Engineer: What surface does this nanobody cover on the DUF4625 domain-containing protein from Pontibacter?

Target: MNAMKQINRLLLVLFSLSFFACDDDDDDVVVDATPPTVLISSPAAGATFTRSDVIELRAEVRDNVGLAEVRVYITDPNITVRQLSKEGINDFLNDDREKDLDLEITLDATAPTGPYVMTVEAIDEQGNAASHYVSVFVTE

Starting binder: QLQLVESGGGLVQAGGSLRLSCTASGSVHLQGWFRQGPGKEREFVAYIDVDDGSPYYADSVKGRFTISRDNAKNTLYLQMNSLKSEDTAVYYCAAFSLSDFFKWVWGKGTRVTVSS

Folding the sequences together gives this model.
Amino acid sequence: MNAMKQINRLLLVLFSLSFFACDDDDDDVVVDATPPTVLISSPAAGATFTRSDVIELRAEVRDNVGLAEVRVYITDPNITVRQLSKEGINDFLNDDREKDLDLEITLDATAPTGPYVMTVEAIDEQGNAASHYVSVFVTE
Amino acid sequence: QLQLVESGGGLVQAGGSLRLSCTASGSVHLQGWFRQGPGKEREFVAYIDVDDGSPYYADSVKGRFTISRDNAKNTLYLQMNSLKSEDTAVYYCAAFSLSDFFKWVWGKGTRVTVSS
């Protein structure tokens, strides 16, 4: 197995370098590999918060086959990326094609000021991935 | 790996103007400017959402600074007008890309000095 990290997480069973070989005009891969959809509805892009506030993250995740995993990341202005606990995020029922997120993110009283990016990534049962992000501001 | 190259810093008198540039070597979703003044923590200045073009500014620079982007050149600009001594700082370009593991990437910075 090659050790190269996959920059685009669009994997069909863990092959990353086939992107260079699979960029030909073969539509069968694209047709068979419909990724999930991710749409963040809250917070609004550019919303402003202060330290110790609670950010409500709401998102809709949909797939035409079935969801395998949803991941939520928070990136702070100091280049720290934190993945939220999967508990409550990956509680799919059998054959679920939908997940609605409604998460509360509490800002630390010492949270750095500046832009925060919340990213929702969804991975379907075939290994296709999609992401959506929103940025907000934390002020003093 | 994504790289950011800044230019345009220098010495300027109060009330003057400068334009900073930052060219990204690859695709970005957010691109912006942070600054760190002498003895201060690094602070947000402005950023642009590359996908929809929306600009965002810190309150301290609204009305004086304008952020813009030339998408064909993959280059971010910060037009800084009506400069004040408190704008003296090292200005860092930063960018966020989903394909680079959901993290900010930083330039090396360009120094802006505003003299009275």
């Amino acid at each position: 197995m090659n050790a190269m990290k996959q920059i685009n997480r669009l994997l069909l069973v863990l092959f990353s370098l086939s992107f260079f070989a699979c960029d030909d005009d073969d539509d069968d891969v694209v047709v068979d590999a419909t990724p999930p959809t991710v749409l963040i509805s809250s917070p609004a892009a550019g919303a402003t918060f202060t330290r110790s506030d609670v950010i409500e993250l709401r998102a809709e995740v949909r797939d035409n086959v079935g969801l395998a995993e949803v991941r939520v990341y928070i990136t702070d202005p100091n280049i720290t990326v934190r993945q939220l606990s999967k508990e409550g995020i990956n509680d799919f029922l059998n054959d679920d094609r939908e997940k609605d997120l409604d998460l509360e993110i509490t800002l630390d009283a010492t949270a750095p000021t500046g832009p925060y990016v919340m990213t929702v990534e969804a991975i379907d049962e075939q290994g296709n991935a999609a992401s959506h992000y929103v940025s907000v501001f934390v002020t003093e | 790996q994504l790289q950011l190259v800044e230019s345009g810093g220098g010495l300027v008198q109060a009330g003057g103007s400068l334009r900073l540039s930052c060219t990204a070597s690859g695709s970005v979703h957010l691109q912006g400017w942070f600054r760190q003044g002498p003895g201060k923590e690094r602070e947000f200045v402005a950023y642009i959402d590359v996908d929809d073009g929306s600009p965002y500014y810190a309150d301290s620079v609204k009305g004086r600074f304008t952020i813009s982007r030339d998408n064909a050149k993959n280059t971010l600009y910060l037009q800084m007008n009506s400069l004040k001594s408190e704008d003296t700082a090292v200005y860092y370009c930063a960018a966020f890309s989903l394909s680079d593991f959901f993290k900010w990437v930083w330039g090396k910075g360009t120094r802006v000095t505003v003299s009275s």

Analyst: It covers a face made mostly of beta strands, including the target's Thr75, Ile79, Pro115, Val117, Tyr133 and Phe137. All structures and outcomes here come from computer prediction, with no assay behind them. Numbering is sequential along each chain and follows no antibody scheme.

Engineer: What does D52S+K103Y do, in the binder's CDR2 and CDR3 loops?

Analyst: Predicted affinity increases, and this becomes the working design. Lys103 only grazes the target's Thr75, Ile79 and Val81, while Asp52, Ser52 and Tyr103 have no lasting contact. The binder repositions and its Leu30 gains the target's Val117, but the contacts don't show which substitution helps.

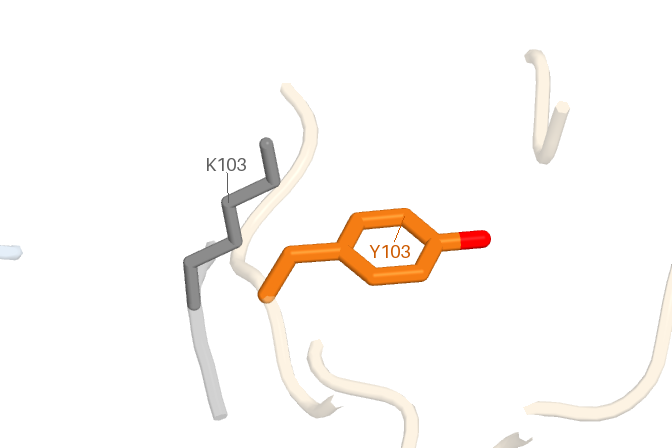
K103Y, with the old side chain gray and the new one orange; target residues, blue in the close-ups, are too distant to appear here. These views use one predicted model apiece and draw its polar contacts as dashes; a bond that most other predictions lack is treated as absent in the text.

Engineer: And H29F+Y56V, in CDR1 and just past CDR2?

Analyst: Predicted affinity is far lower, so both are dropped. His29 rests against the target's Tyr133, and Tyr56 against the target's Gly46 and Phe137. After the change, the binder cannot be placed reliably. Valine may be too short to replace the ring, but either substitution could be responsible.

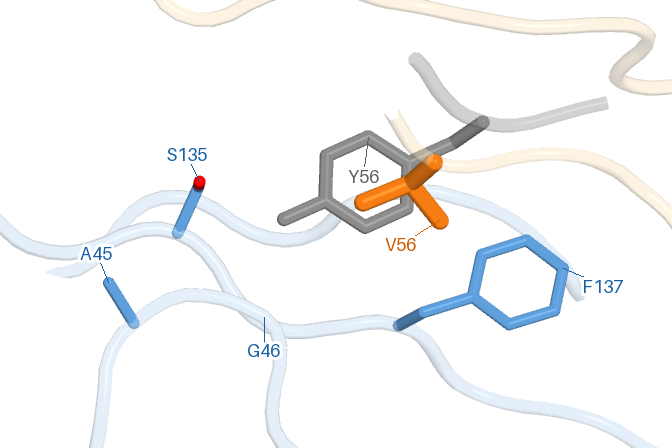
Y56V with target residues Ala45, Gly46, Ser135 and Phe137.

Engineer: How about L30D+W104Q, in CDR1 and CDR3?

Analyst: The pair is predicted to be very damaging and is discarded. Leu30 lies against the target's Val117, Tyr133 and Ser135, and Trp104 covers its Thr75, Ile79 and Val117. No dependable pose emerges afterward. Charged and polar replacements probably suit this largely nonpolar patch poorly.

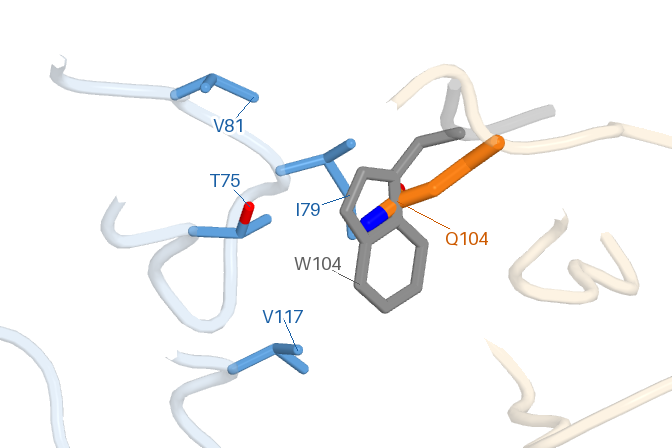
W104Q with target residues Thr75, Ile79, Val81 and Val117.

Engineer: What about L98F, in CDR3?

Analyst: Predicted affinity decreases, so leucine stays. Leu98 touches the target's Tyr133, while phenylalanine also reaches its Thr119 and Ser131. The wider contact brings no benefit and doesn't explain the loss.

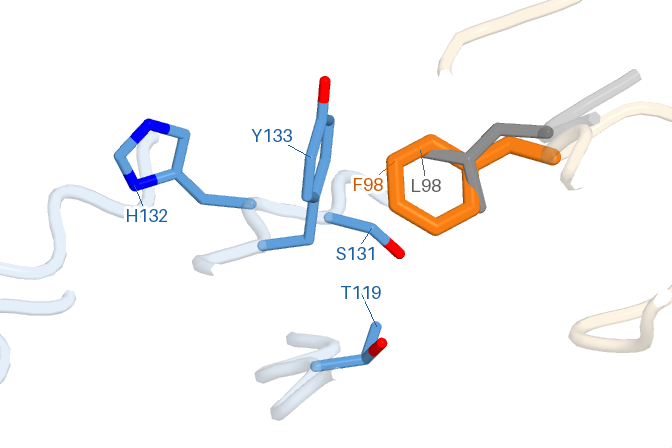
L98F with target residues Thr119, Ser131, His132 and Tyr133.

Engineer: And L98Y?

Analyst: It is far inferior by the score, and leucine stays again. Tyrosine keeps the contact with the target's Tyr133, but the binder moves. Since both aromatics lose, this site seems to prefer a smaller aliphatic side chain.

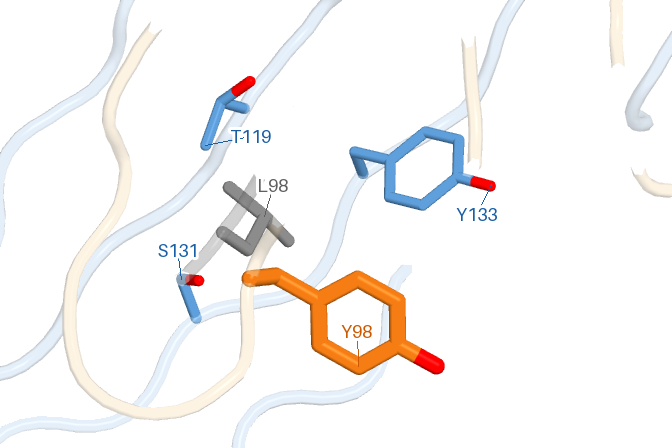
L98Y with target residues Thr119, Ser131 and Tyr133.

Engineer: What happens with D100S, further along CDR3?

Analyst: Predicted affinity is higher, and Ser100 joins the working design. Neither residue holds a contact with the target, but the pose changes. The binder's Tyr103 now meets the target's Thr119 and hydrogen-bonds to its Glu121 and Ser131. Meanwhile, binder Asp49 loses its hydrogen bond to target Tyr133, and binder Phe102 leaves target Tyr73. Removing a negative charge may help the loop settle against an acidic target.

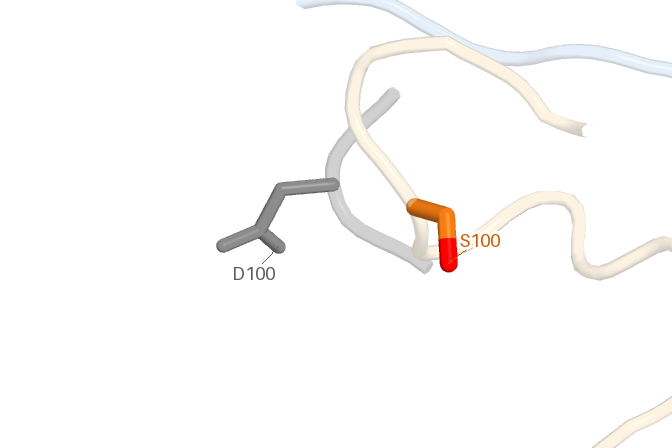
D100S, with no target residue near enough to draw.

Engineer: How does S54I fare, in CDR2?

Analyst: Predicted affinity is lower, so the working design is unchanged. Serine has no stable contact, and isoleucine only brushes the target's Ala45 and Gly46. Binder Asp49 regains its bond to target Tyr133, but binder Tyr47 loses its bond to target Ser135, and binder Tyr103 comes off target Thr119. Those losses may outweigh the gain.

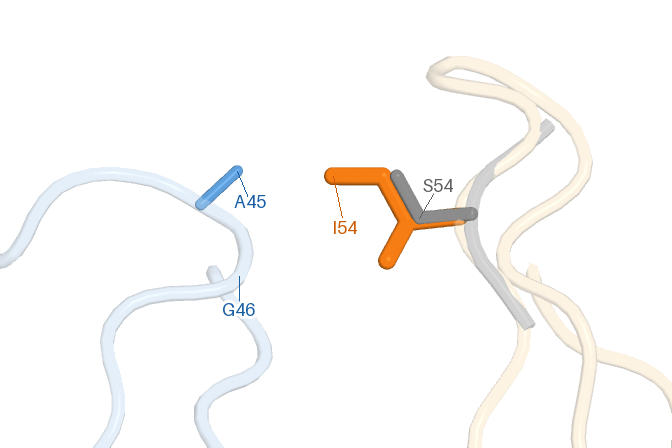
S54I with target residues Ala45 and Gly46.

Engineer: What about Y103V+W104F?

Analyst: That design is inferior by the score and is set aside. Valine gives up Tyr103's packing with the target's Tyr73 and Thr119 and its hydrogen bonds to Glu121 and Ser131. Phe104 still touches the target's Thr75 and Ile79, but lacks tryptophan's hydrogen bond to Thr75 and its reach to Val117. The pose also moves. Both replacements are smaller and lack a side-chain hydrogen-bond donor, so both may contribute.

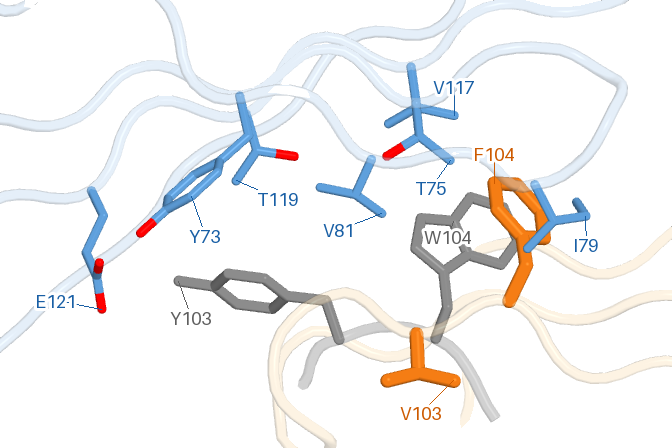
Y103V+W104F with target residues including Tyr73, Thr75, Ile79, Val117, Thr119 and Glu121.

Engineer: And Y47I, just before CDR2?

Analyst: It is predicted to be tolerated, with about the same affinity, so Tyr47 remains. Isoleucine preserves the packing against the target's Pro115 but cannot hydrogen-bond to its Ser135, which suggests that this bond is dispensable.

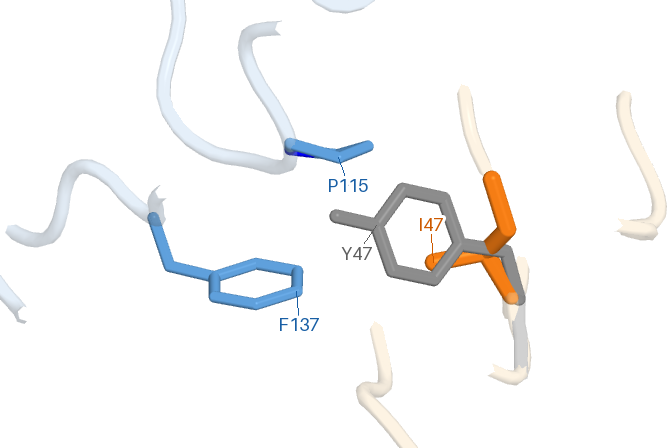
Y47I with target residues Pro115 and Phe137.

Engineer: What does D49V+Y56I+W104L give?

Analyst: Predicted affinity decreases sharply, and none is kept. Beforehand, Asp49 skims the target's Tyr133, Tyr56 leans on the target's Phe137, and Trp104 hydrogen-bonds to the target's Thr75 while covering Ile79 and Val117. The new design has no trustworthy pose. Hydrophobicity alone apparently cannot replace these rings and polar groups, though the effects can't be separated.

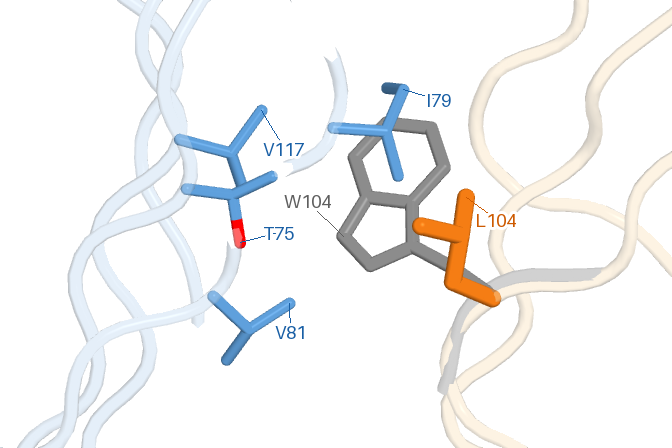
W104L, laid onto the earlier pose, with target residues Thr75, Ile79, Val81 and Val117.

Engineer: How about F96S, near the start of CDR3?

Analyst: It is predicted to be severely damaging, so Phe96 stays. The ring sits against the target's Val117 and Tyr133, whereas serine holds neither. As the binder shifts, its Leu98 leaves target Ser131, and its Tyr103 loses target Thr119 and Glu121. The ring probably both fills the interface and supports the loop.

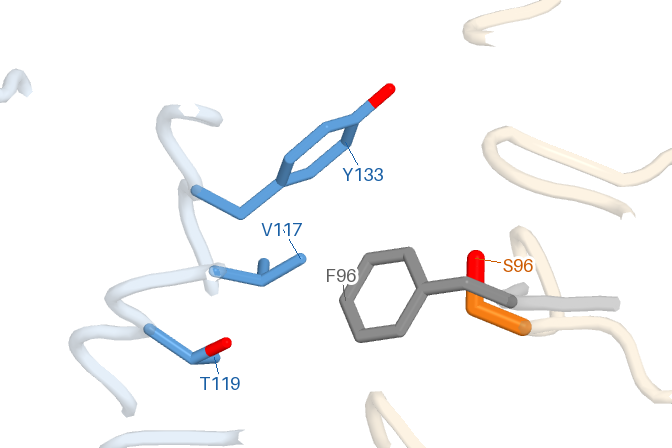
F96S with target residues Val117, Thr119 and Tyr133.

Engineer: And H29W?

Analyst: Predicted affinity is much lower, and the substitution is rejected. Like histidine, tryptophan contacts the target's Tyr133, but the pose changes. Binder Phe102 gains target Tyr73, while binder Tyr103 loses target Thr119, Glu121 and Ser131. Extra bulk in CDR1 may displace the binder enough to disturb CDR3.

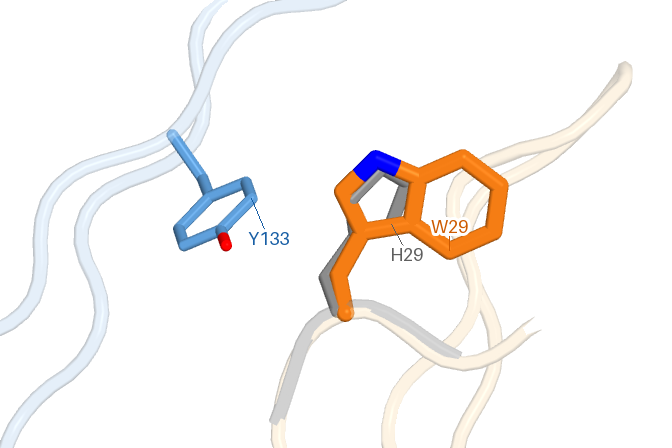
H29W with target residue Tyr133.

Engineer: What about H29N+Y103R?

Analyst: Predicted affinity decreases, so the pair is not adopted. Asn29 keeps histidine's contact with the target's Tyr133 and adds a backbone hydrogen bond to it. In a shifted pose, Arg103 lies on the target's Val81, abandoning tyrosine's partners Tyr73, Thr119, Glu121 and Ser131. That loss looks the likelier cause, although neither substitution is isolated.

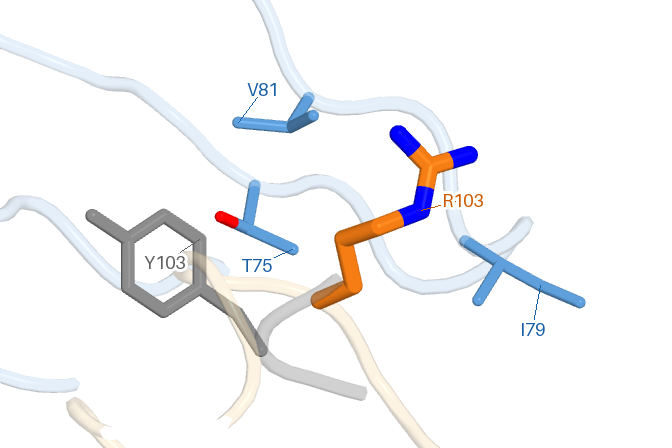
Y103R with target residues Thr75, Ile79 and Val81.

Engineer: What does Y56F+Y103F do?

Analyst: It is inferior by the score, and both tyrosines stay. The binder moves, and its residue 56 trades the target's Phe137 for Gly46. Phe103 rests on the target's Val81, away from its Glu121 and Ser131. Only two hydroxyls are removed, so at least one seems to matter, plausibly the hydrogen-bonding one on the binder's Tyr103.

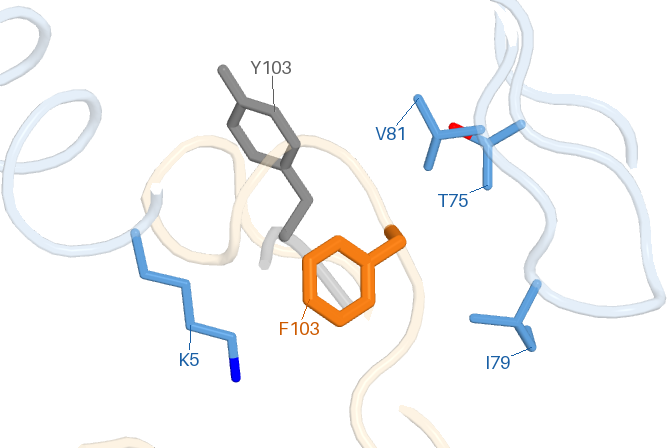
Y103F with target residues Lys5, Thr75, Ile79 and Val81.

Engineer: And H29N+L30V+S54I?

Analyst: Predicted affinity increases greatly, and all three enter the working design. Asn29 adds its backbone hydrogen bond to the target's Tyr133. Val30 keeps leucine's contact with that tyrosine but releases the target's Val117. Ile54 settles against the target's Ala45 and Gly46, where serine has no lasting contact. The binder's Asp49 and Asp51 also pack around target Tyr133, with Asp49 hydrogen-bonding to it. In exchange, binder Phe44 loses target Gly114 and Phe137, and binder Tyr47 its bond to target Ser135.

S54I loses alone and H29N loses alongside Y103R, so context appears to matter. The smaller Val30 may let the other residues seat more closely, but no design isolates it.

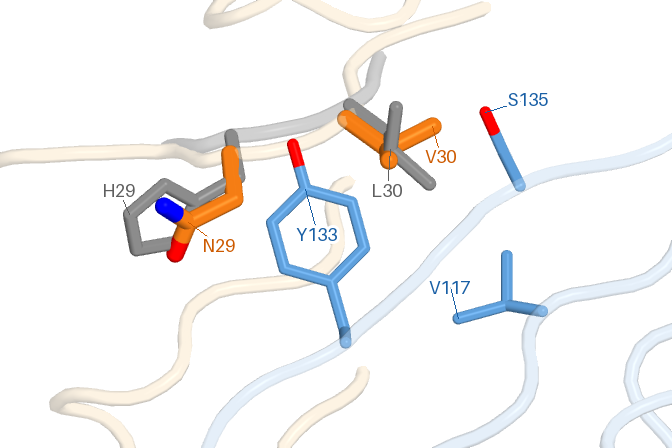
H29N+L30V with target residues Val117, Tyr133 and Ser135.

Engineer: How does N29M fare?

Analyst: Predicted affinity is far lower, so Asn29 is retained. Methionine still touches the target's Tyr133, but without the backbone hydrogen bond. Binder Asp51 also loses its bond to that tyrosine, and binder Tyr56 loses target Pro115 and Ser135. A longer, nonpolar side chain probably disrupts the close polar fit here.

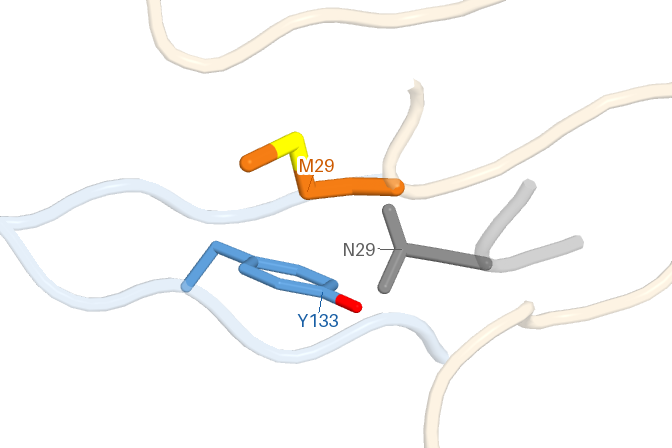
N29M with target residue Tyr133.

Engineer: What about S52T+Y103K?

Analyst: The pair is predicted to be damaging and is left out. Residue 52 grazes the target's Ala45 either way. Lysine forfeits Tyr103's packing with the target's Tyr73 and Thr119 and its bond to Glu121. The binder shifts, bringing its Phe102 onto target Tyr73 and Glu121 and lifting its Ile54 off target Ala45 and Gly46. Losing the tyrosine is the more plausible cause, though threonine may contribute.

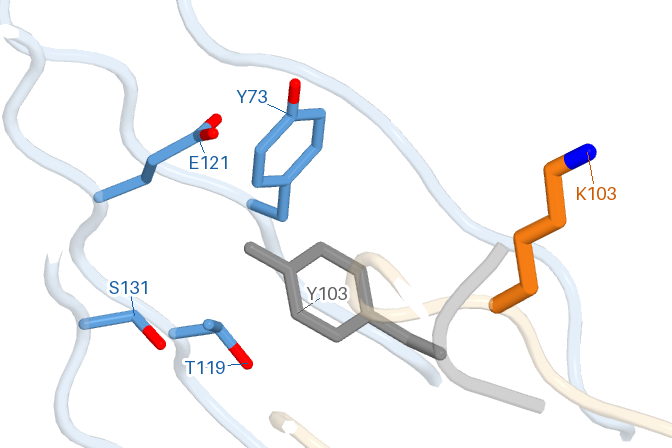
Y103K with target residues Tyr73, Thr119, Glu121 and Ser131.

Engineer: Which design is best overall?

Analyst: The one carrying H29N+L30V+D52S+S54I+D100S+K103Y. Its predicted affinity is far higher than the starting binder's, and its interface is modelled with confidence.

Final binder: QLQLVESGGGLVQAGGSLRLSCTASGSVNVQGWFRQGPGKEREFVAYIDVDSGIPYYADSVKGRFTISRDNAKNTLYLQMNSLKSEDTAVYYCAAFSLSSFFYWVWGKGTRVTVSS

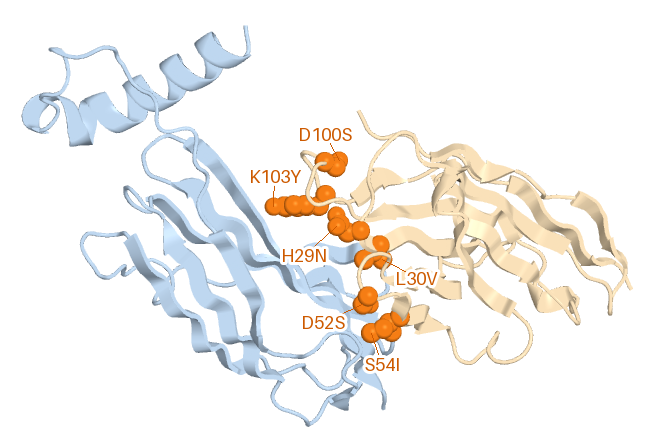
The whole final complex, with the target pale blue, the binder pale orange and the side chains that differ from the start as orange spheres.

Engineer: So what does this target want from a binder?

Analyst: The predictions favor surrounding the target's Tyr133 with compact binder residues, namely Asn29, Val30, Asp49 and Asp51, together with a ring at 96 and leucine at 98. They favor aromatics that also hydrogen-bond: binder Tyr103 at the target's Tyr73, Thr119 and Glu121, binder Trp104 at its Thr75, Ile79 and Val117, and binder Tyr56 at its Gly46, Ser135 and Phe137. The evidence for those three comes from combined substitutions.

Elsewhere on the binder, serine is preferred to aspartate at 100 despite making no steady contact, position 47 tolerates isoleucine, and Ile54 is favored only in company with Asn29 and Val30. The predictions argue against bulky or long side chains at 29, aromatics at 98, serine at 96, and combinations that strip the rings or hydrogen-bonding groups from 56, 103 and 104.